# Substitutions in a minibinder against a bacterial Smr domain-containing protein

Target, a bacterial Smr domain-containing protein: MDDAPVEVPITDALDLHPFRPDEIRDVALEYLTVARERGFRQVRLIHGRGIGMQRANIQSMLRGLDFVHDFWDDAALGATVVVFRTQDSGLRTQ

Starting binder: SVEEEAAEFRATLAQLKYYADKYQALYDKAGGGEKAEKIKRELIQYKIQYYQHLQPFERFLAEN

Structure prediction before any mutation:
Amino acid sequence: MDDAPVEVPITDALDLHPFRPDEIRDVALEYLTVARERGFRQVRLIHGRGIGMQRANIQSMLRGLDFVHDFWDDAALGATVVVFRTQDSGLRTQ
Amino acid sequence: SVEEEAAEFRATLAQLKYYADKYQALYDKAGGGEKAEKIKRELIQYKIQYYQHLQPFERFLAEN
């Protein structure tokens, strides 16, 4: 247990501004993976107004994720809303 | 109490920062491969939890 994250709940929005541009993709991917595992159906990735390349990189990544059902801009908040596929683990269902 | 709640926030943030720093150092030494990727995922999870906990603390301080 000491090598696992502390039992602090995650939330349904992640502000990406504190992260370096070169780590944003990995951070967003890990957040989405964990949020889905914890049962969230929808989350927000907040990228802000001044980071258009960040938004584009994030949305390019989202197009490649098979556990993502849909995503769209929330331009008023500088965010991308992400909706996950429901359970039964993506590509292999029974 | 307000003071007890602030102390709990600070303790949680300090723990998360400690583990993020620890895993950053492990990642810096790892040299690549599957082990390095596992360390990186742990590092990222601690950083996510840190920043997501920091925002409620800042709101708590602003309200009290």

Every structure and binding verdict here comes from a computed prediction of the interface, not from measurement.

## Gln15Asn

If Gln15Asn were made, would predicted binding suffer?

No, it would improve. On the binder's first helix, Gln15 only grazes target Val6. The shorter asparagine hydrogen-bonds to the target backbone at Ala4 and Val6 and rests against Pro5 and Val6, so its amide seems better placed for this loop. This candidate becomes the parent sequence.

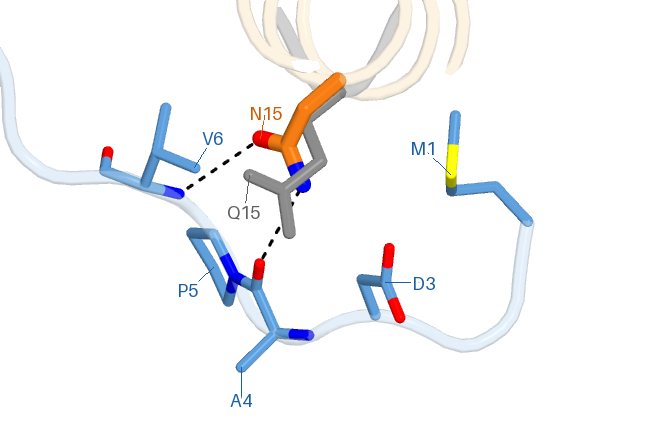
Gln15Asn near target Ala4, Pro5 and Val6, with the old side chain gray, the new one orange and target residues blue. In every panel, a dashed line is a polar contact in that particular model; the description keeps to bonds found in a majority of the models.

## Asn15Asp and Tyr18Phe

What are Asn15Asp and Tyr18Phe likely to do to binding?

They are predicted to diminish it. Asp15 loses the hydrogen bonds to target Ala4 and Val6, plausibly because its side chain cannot donate any. Neither residue at binder position 18 makes steady contact. The parent sequence stays.

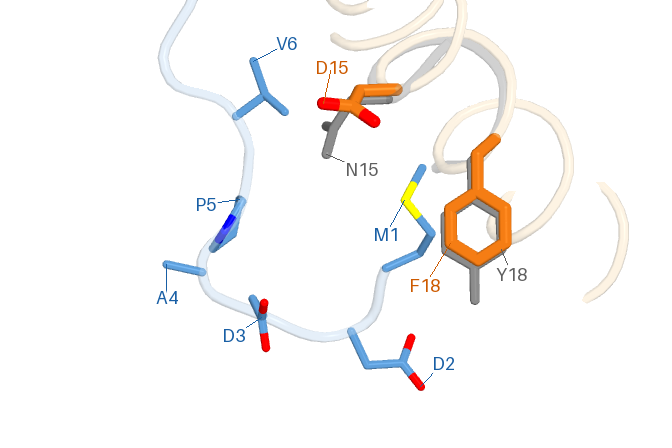
Asn15Asp and Tyr18Phe beside target Met1 through Val6.

## Tyr19Gln

Does Tyr19Gln tend to improve or spoil predicted binding?

It seems to do neither. Like tyrosine, glutamine bonds to the backbone of target Asp3 and touches Pro5, though it gives up Ala4. The ring appears dispensable, but the substitution is not kept.

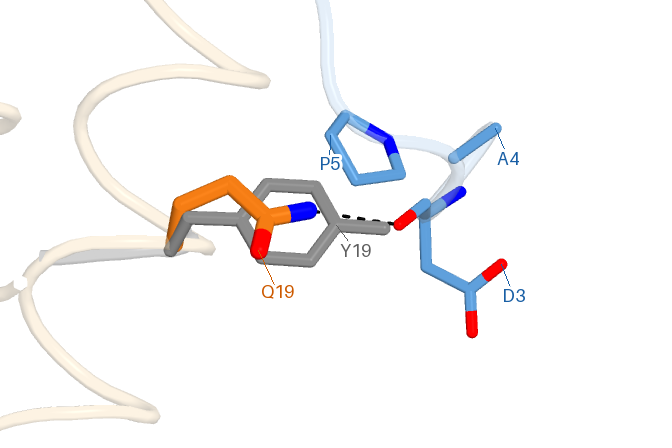
Tyr19Gln with target Asp3, Ala4 and Pro5.

## Asn15Gln and Gln45Arg

How would Asn15Gln with Gln45Arg change the modelled interaction?

The pair would weaken it. On the binder's second helix, Arg45 replaces a hydrogen bond to target Glu30 with a salt bridge. Gln15, however, forfeits the backbone bonds to target Ala4 and Val6, the likelier cause given the first candidate. Neither is carried forward.

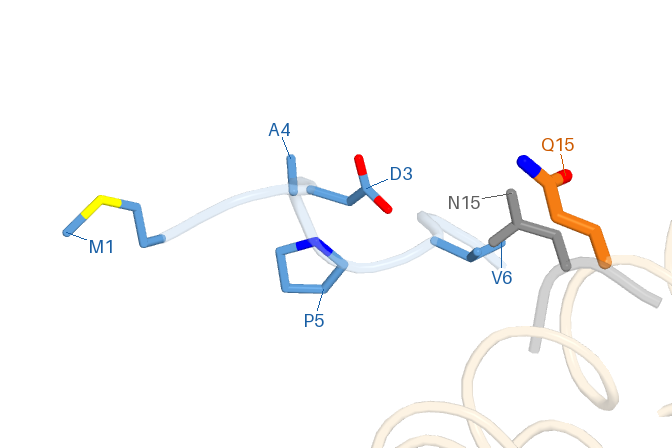
Asn15Gln with target Ala4, Pro5 and Val6.

## Tyr46Met and Lys47Tyr

Tighter or looser binding after Tyr46Met and Lys47Tyr?

Looser, by prediction. Met46 makes fuller contact with target Pro5, while Tyr47 still lies against target Phe19 but loses lysine's salt bridge to Glu23. The missing charge may be responsible, though the two substitutions are not separated. Both are dropped.

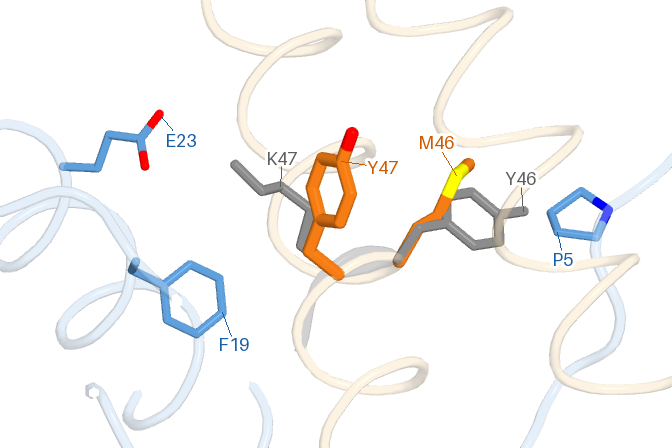
Tyr46Met and Lys47Tyr with target Pro5, Phe19 and Glu23.

## Tyr18Lys

If Tyr18Lys were made, would predicted binding suffer?

No, it would hold steady. Lys18 forms a salt bridge with target Asp3, where tyrosine has no lasting contact. A charge pair near a chain end may be too exposed or mobile to add much. The parent sequence is unchanged.

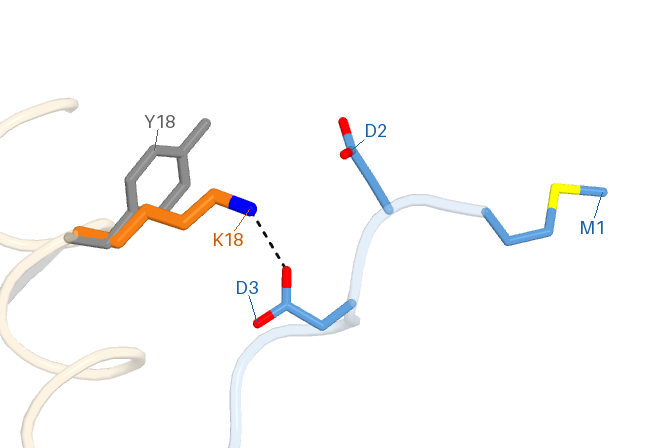
Tyr18Lys with target Met1, Asp2 and Asp3.

## Tyr19Gln and Gln45Arg

What are Tyr19Gln and Gln45Arg likely to do together?

They are predicted to enhance binding. Arg45 gains the salt bridge to target Glu30 and stays against Val34, while Gln19 keeps only target Pro5. Binder Gln49 also gains a backbone hydrogen bond to target Val8. Since Tyr19Gln alone is neutral, arginine probably supplies the benefit, now with binder Asn15 intact. Both enter the parent sequence.

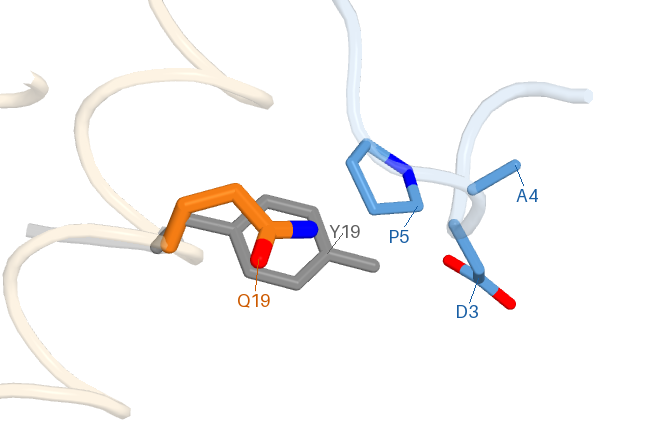
Tyr19Gln beside target Asp3, Ala4 and Pro5.

## Tyr18Lys and Tyr50His

Do Tyr18Lys and Tyr50His tend to improve or spoil predicted binding?

They tend to spoil it. Before and after, position 18 only brushes target Asp3 and position 50 has no steady partner. Binder Tyr51 loses target Phe19, but other contacts appear, leaving no clear explanation. The candidate is set aside.

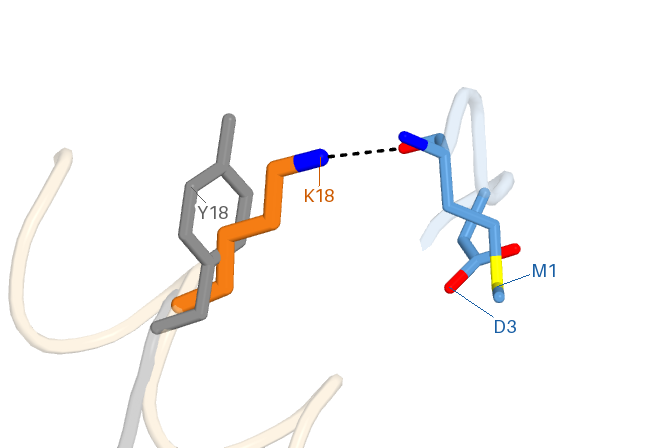
Tyr18Lys near target Met1 and Asp3.

## Lys40Arg and Arg45His

How would Lys40Arg and Arg45His change the computed interaction?

They would weaken it greatly. Arg40 preserves lysine's salt bridge to target Asp26. His45, shorter than arginine and mostly uncharged, loses both the bridge to target Glu30 and the contact with Val34, making it the likelier cause. Neither is kept.

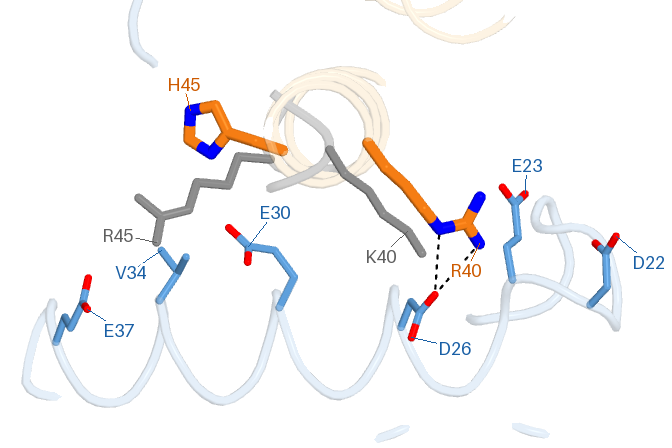
Lys40Arg and Arg45His with target Asp26, Glu30 and Val34.

## Lys47Phe

Tighter or looser binding after Lys47Phe?

Much looser, the prediction says. Phenylalanine still meets target Phe19 but cannot pair with Glu23, and binder Gln49 loses its bond to target Val8. Both aromatic replacements at position 47 accompany a decline, suggesting that a ring cannot make up for the charge. Lysine stays.

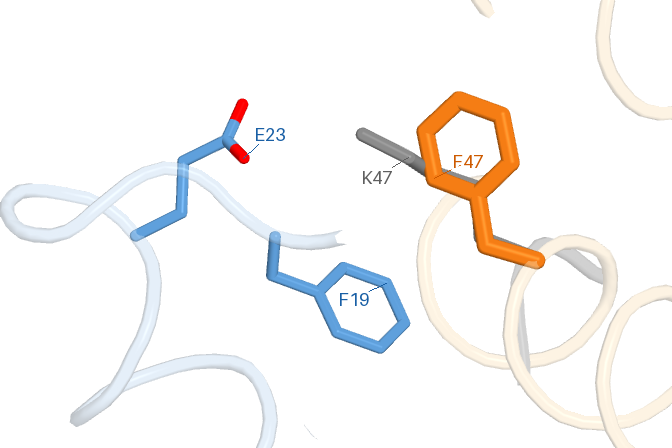
Lys47Phe with target Phe19 and Glu23.

## Asn15Asp

If Asn15Asp were made alone, would predicted binding suffer?

Yes, it would. Aspartate still touches target Val6 but loses the backbone bonds to Ala4 and Val6. The two side chains are nearly the same size, which points to the missing amide donor, perhaps compounded by repulsion from target Asp2 and Asp3. Asparagine stays.

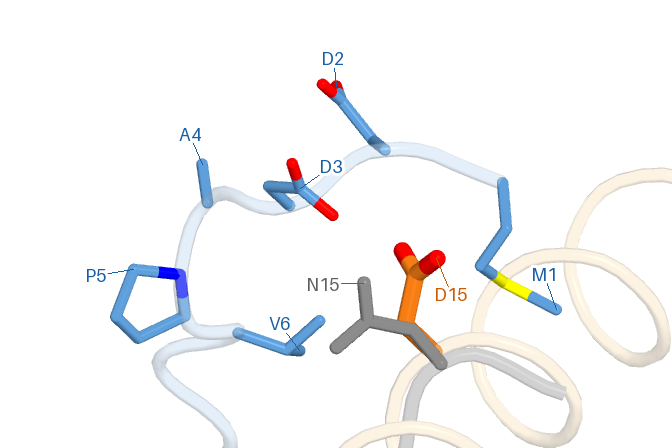
Asn15Asp alongside target Met1 through Val6.

## Arg45Lys

What's Arg45Lys likely to do to binding?

It is predicted to diminish it sharply. Lysine keeps the salt bridge to target Glu30 and the contact with Val34, although binder Gln49 loses its bond to target Val8. These contacts hardly explain so large a drop; arginine's longer reach and broader charged group may fit better. The parent sequence keeps arginine.

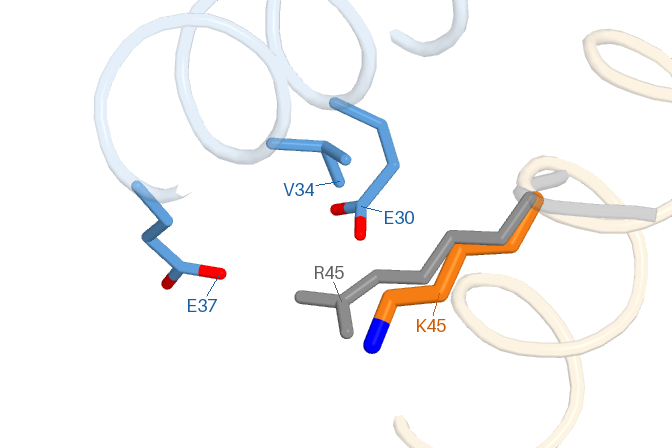
Arg45Lys with target Glu30, Val34 and Glu37.

## Asn15Leu and Tyr51Arg

Do Asn15Leu and Tyr51Arg tend to improve or spoil modelled binding?

They tend to spoil it. Arg51 retains tyrosine's contacts with target Pro18 and Phe19. Nonpolar Leu15 cannot make asparagine's hydrogen bonds, and binder Gln19 and Gln49 lose target Pro5 and Val8, respectively. A looser hold on that loop is a plausible cause. Both are discarded.

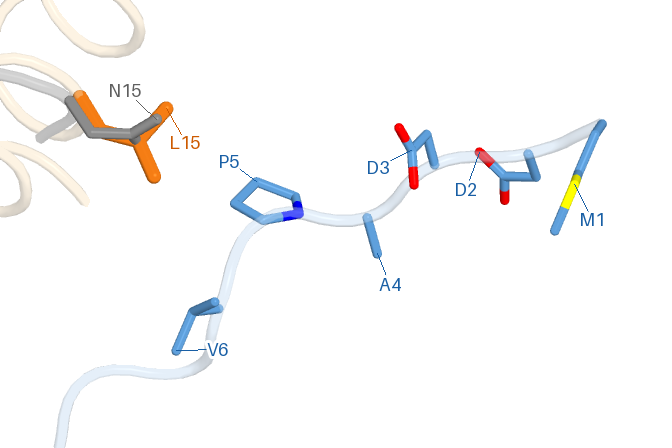
Asn15Leu beside target Met1 through Val6.

## Tyr18Lys and Tyr51Leu

How would Tyr18Lys and Tyr51Leu change the predicted interaction?

They would weaken it. Lys18 gains a salt bridge to target Asp3, and Leu51 still meets target Pro18 and Phe19, so the contacts show no obvious loss. Tyr18Lys is neutral in an earlier parent sequence, hinting that leucine replaces the Tyr51 ring poorly. Neither is adopted.

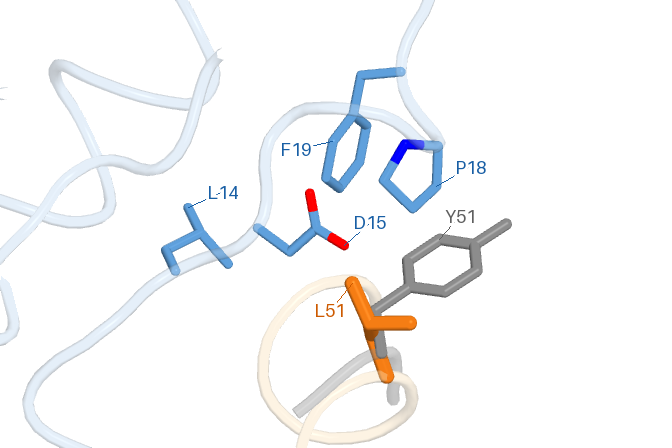
Tyr51Leu with target Leu14, Asp15, Pro18 and Phe19.

## Leu16Phe and Ile44Val

Tighter or looser binding after Leu16Phe and Ile44Val?

Far looser, as modelled. Phe16 loses leucine's contacts with target Val6 and Val8, and neighbouring binder Asn15 loses its backbone bonds. The smaller Val44 still reaches target Asp26, Val27 and Glu30. The bulky ring may dislodge the loop, though neither substitution is tested alone. The parent sequence stands.

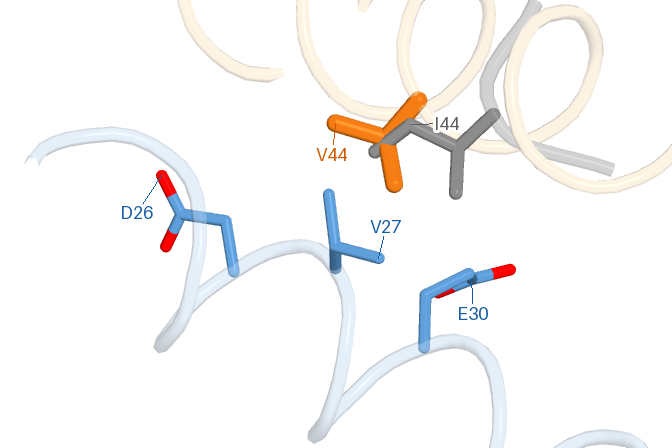
Ile44Val with target Asp26, Val27 and Glu30.

## Gln19Met and Arg41Thr

If Gln19Met and Arg41Thr were made, would predicted binding suffer?

Yes, severely. Met19 keeps the contact with target Pro5, but Thr41 scarcely reaches target Glu30, against which arginine rests. Binder Leu16 also loses target Val6. Removing a long, positive side chain beside an acidic helix may hurt, as may losing polarity at position 19. Both are dropped.

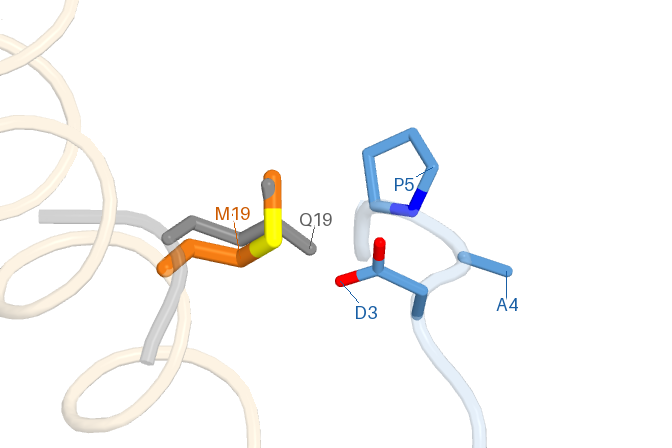
Gln19Met with target Asp3, Ala4 and Pro5.

## Ile48Thr and Gln49Met

What are Ile48Thr and Gln49Met likely to do to binding?

They are expected to diminish it greatly. Thr48 touches target Glu30 and Tyr31 but loses Leu14 and Val27, probably being too small and polar for that hydrophobic patch. Met49 loses glutamine's hold on target Val8. The binder shifts position, and its Asn15 releases the loop. Either substitution could be responsible, and neither is kept.

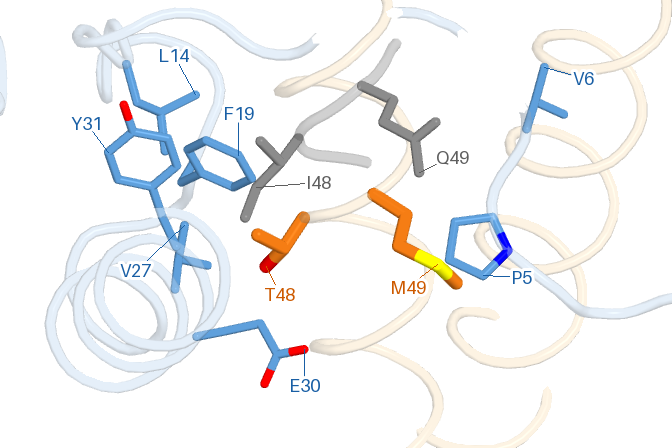
Ile48Thr and Gln49Met with target Leu14, Val27, Glu30 and Tyr31.

## His53Tyr and Pro56Lys

Do His53Tyr and Pro56Lys tend to improve or spoil predicted binding?

They tend to improve it. Tyr53 settles against target Val8, where the parent sequence's histidine has no steady contact. Position 56 has no lasting partner either way, but replacing proline may steady the binder's helix. The credit cannot be divided, and both are carried forward.

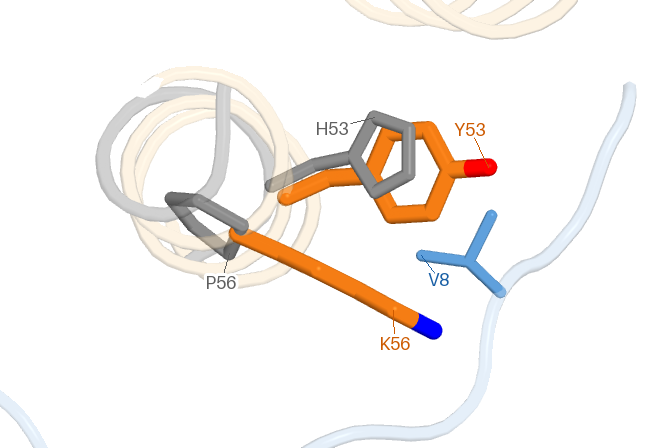
His53Tyr and Pro56Lys with target Val8.

## What does this target want from a binder?

The best candidate carries Gln15Asn, Tyr19Gln, Gln45Arg, His53Tyr and Pro56Lys. It is predicted to bind far better than the starting binder, with a confidently modelled interface.

Its sequence: SVEEEAAEFRATLANLKYQADKYQALYDKAGGGEKAEKIKRELIRYKIQYYQYLQKFERFLAEN

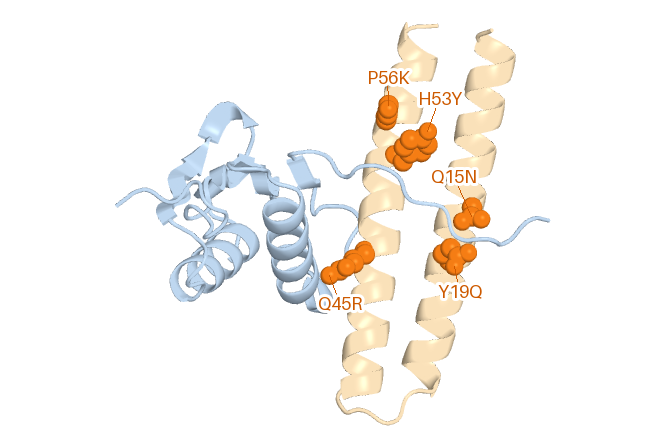
The final complex, with the target pale blue, the binder pale orange and side chains that differ from the start as orange spheres.

Along the target's N-terminal stretch, the predictions favor amides that bond to backbone: binder Asn15 to Ala4 and Val6, Gln49 to Val8, and the never-varied Gln52 to Thr11 and Ala13. Binder Leu16 and Tyr53 add nonpolar contact with the loop's valines, while position 19 accepts glutamine or tyrosine.

Against the target's acidic helix, they favor positive side chains: binder Lys47 for Glu23, Lys40 for Asp26, and specifically arginine at 45 for Glu30, with Arg41 alongside. Hydrophobic contact comes from binder Ile44 and Ile48 around target Val27, and from binder Tyr51 on target Pro18 and Phe19.

The predictions disfavor glutamine or aspartate at binder position 15, lysine at 45 and aromatics at 47. Paired substitutions also caution, less conclusively, against leucine at 15, extra bulk at 16, short residues at 41 or 45, polarity at 48, and losing the amide at 49 or the ring at 51. An added salt bridge to target Asp3 brings no predicted gain.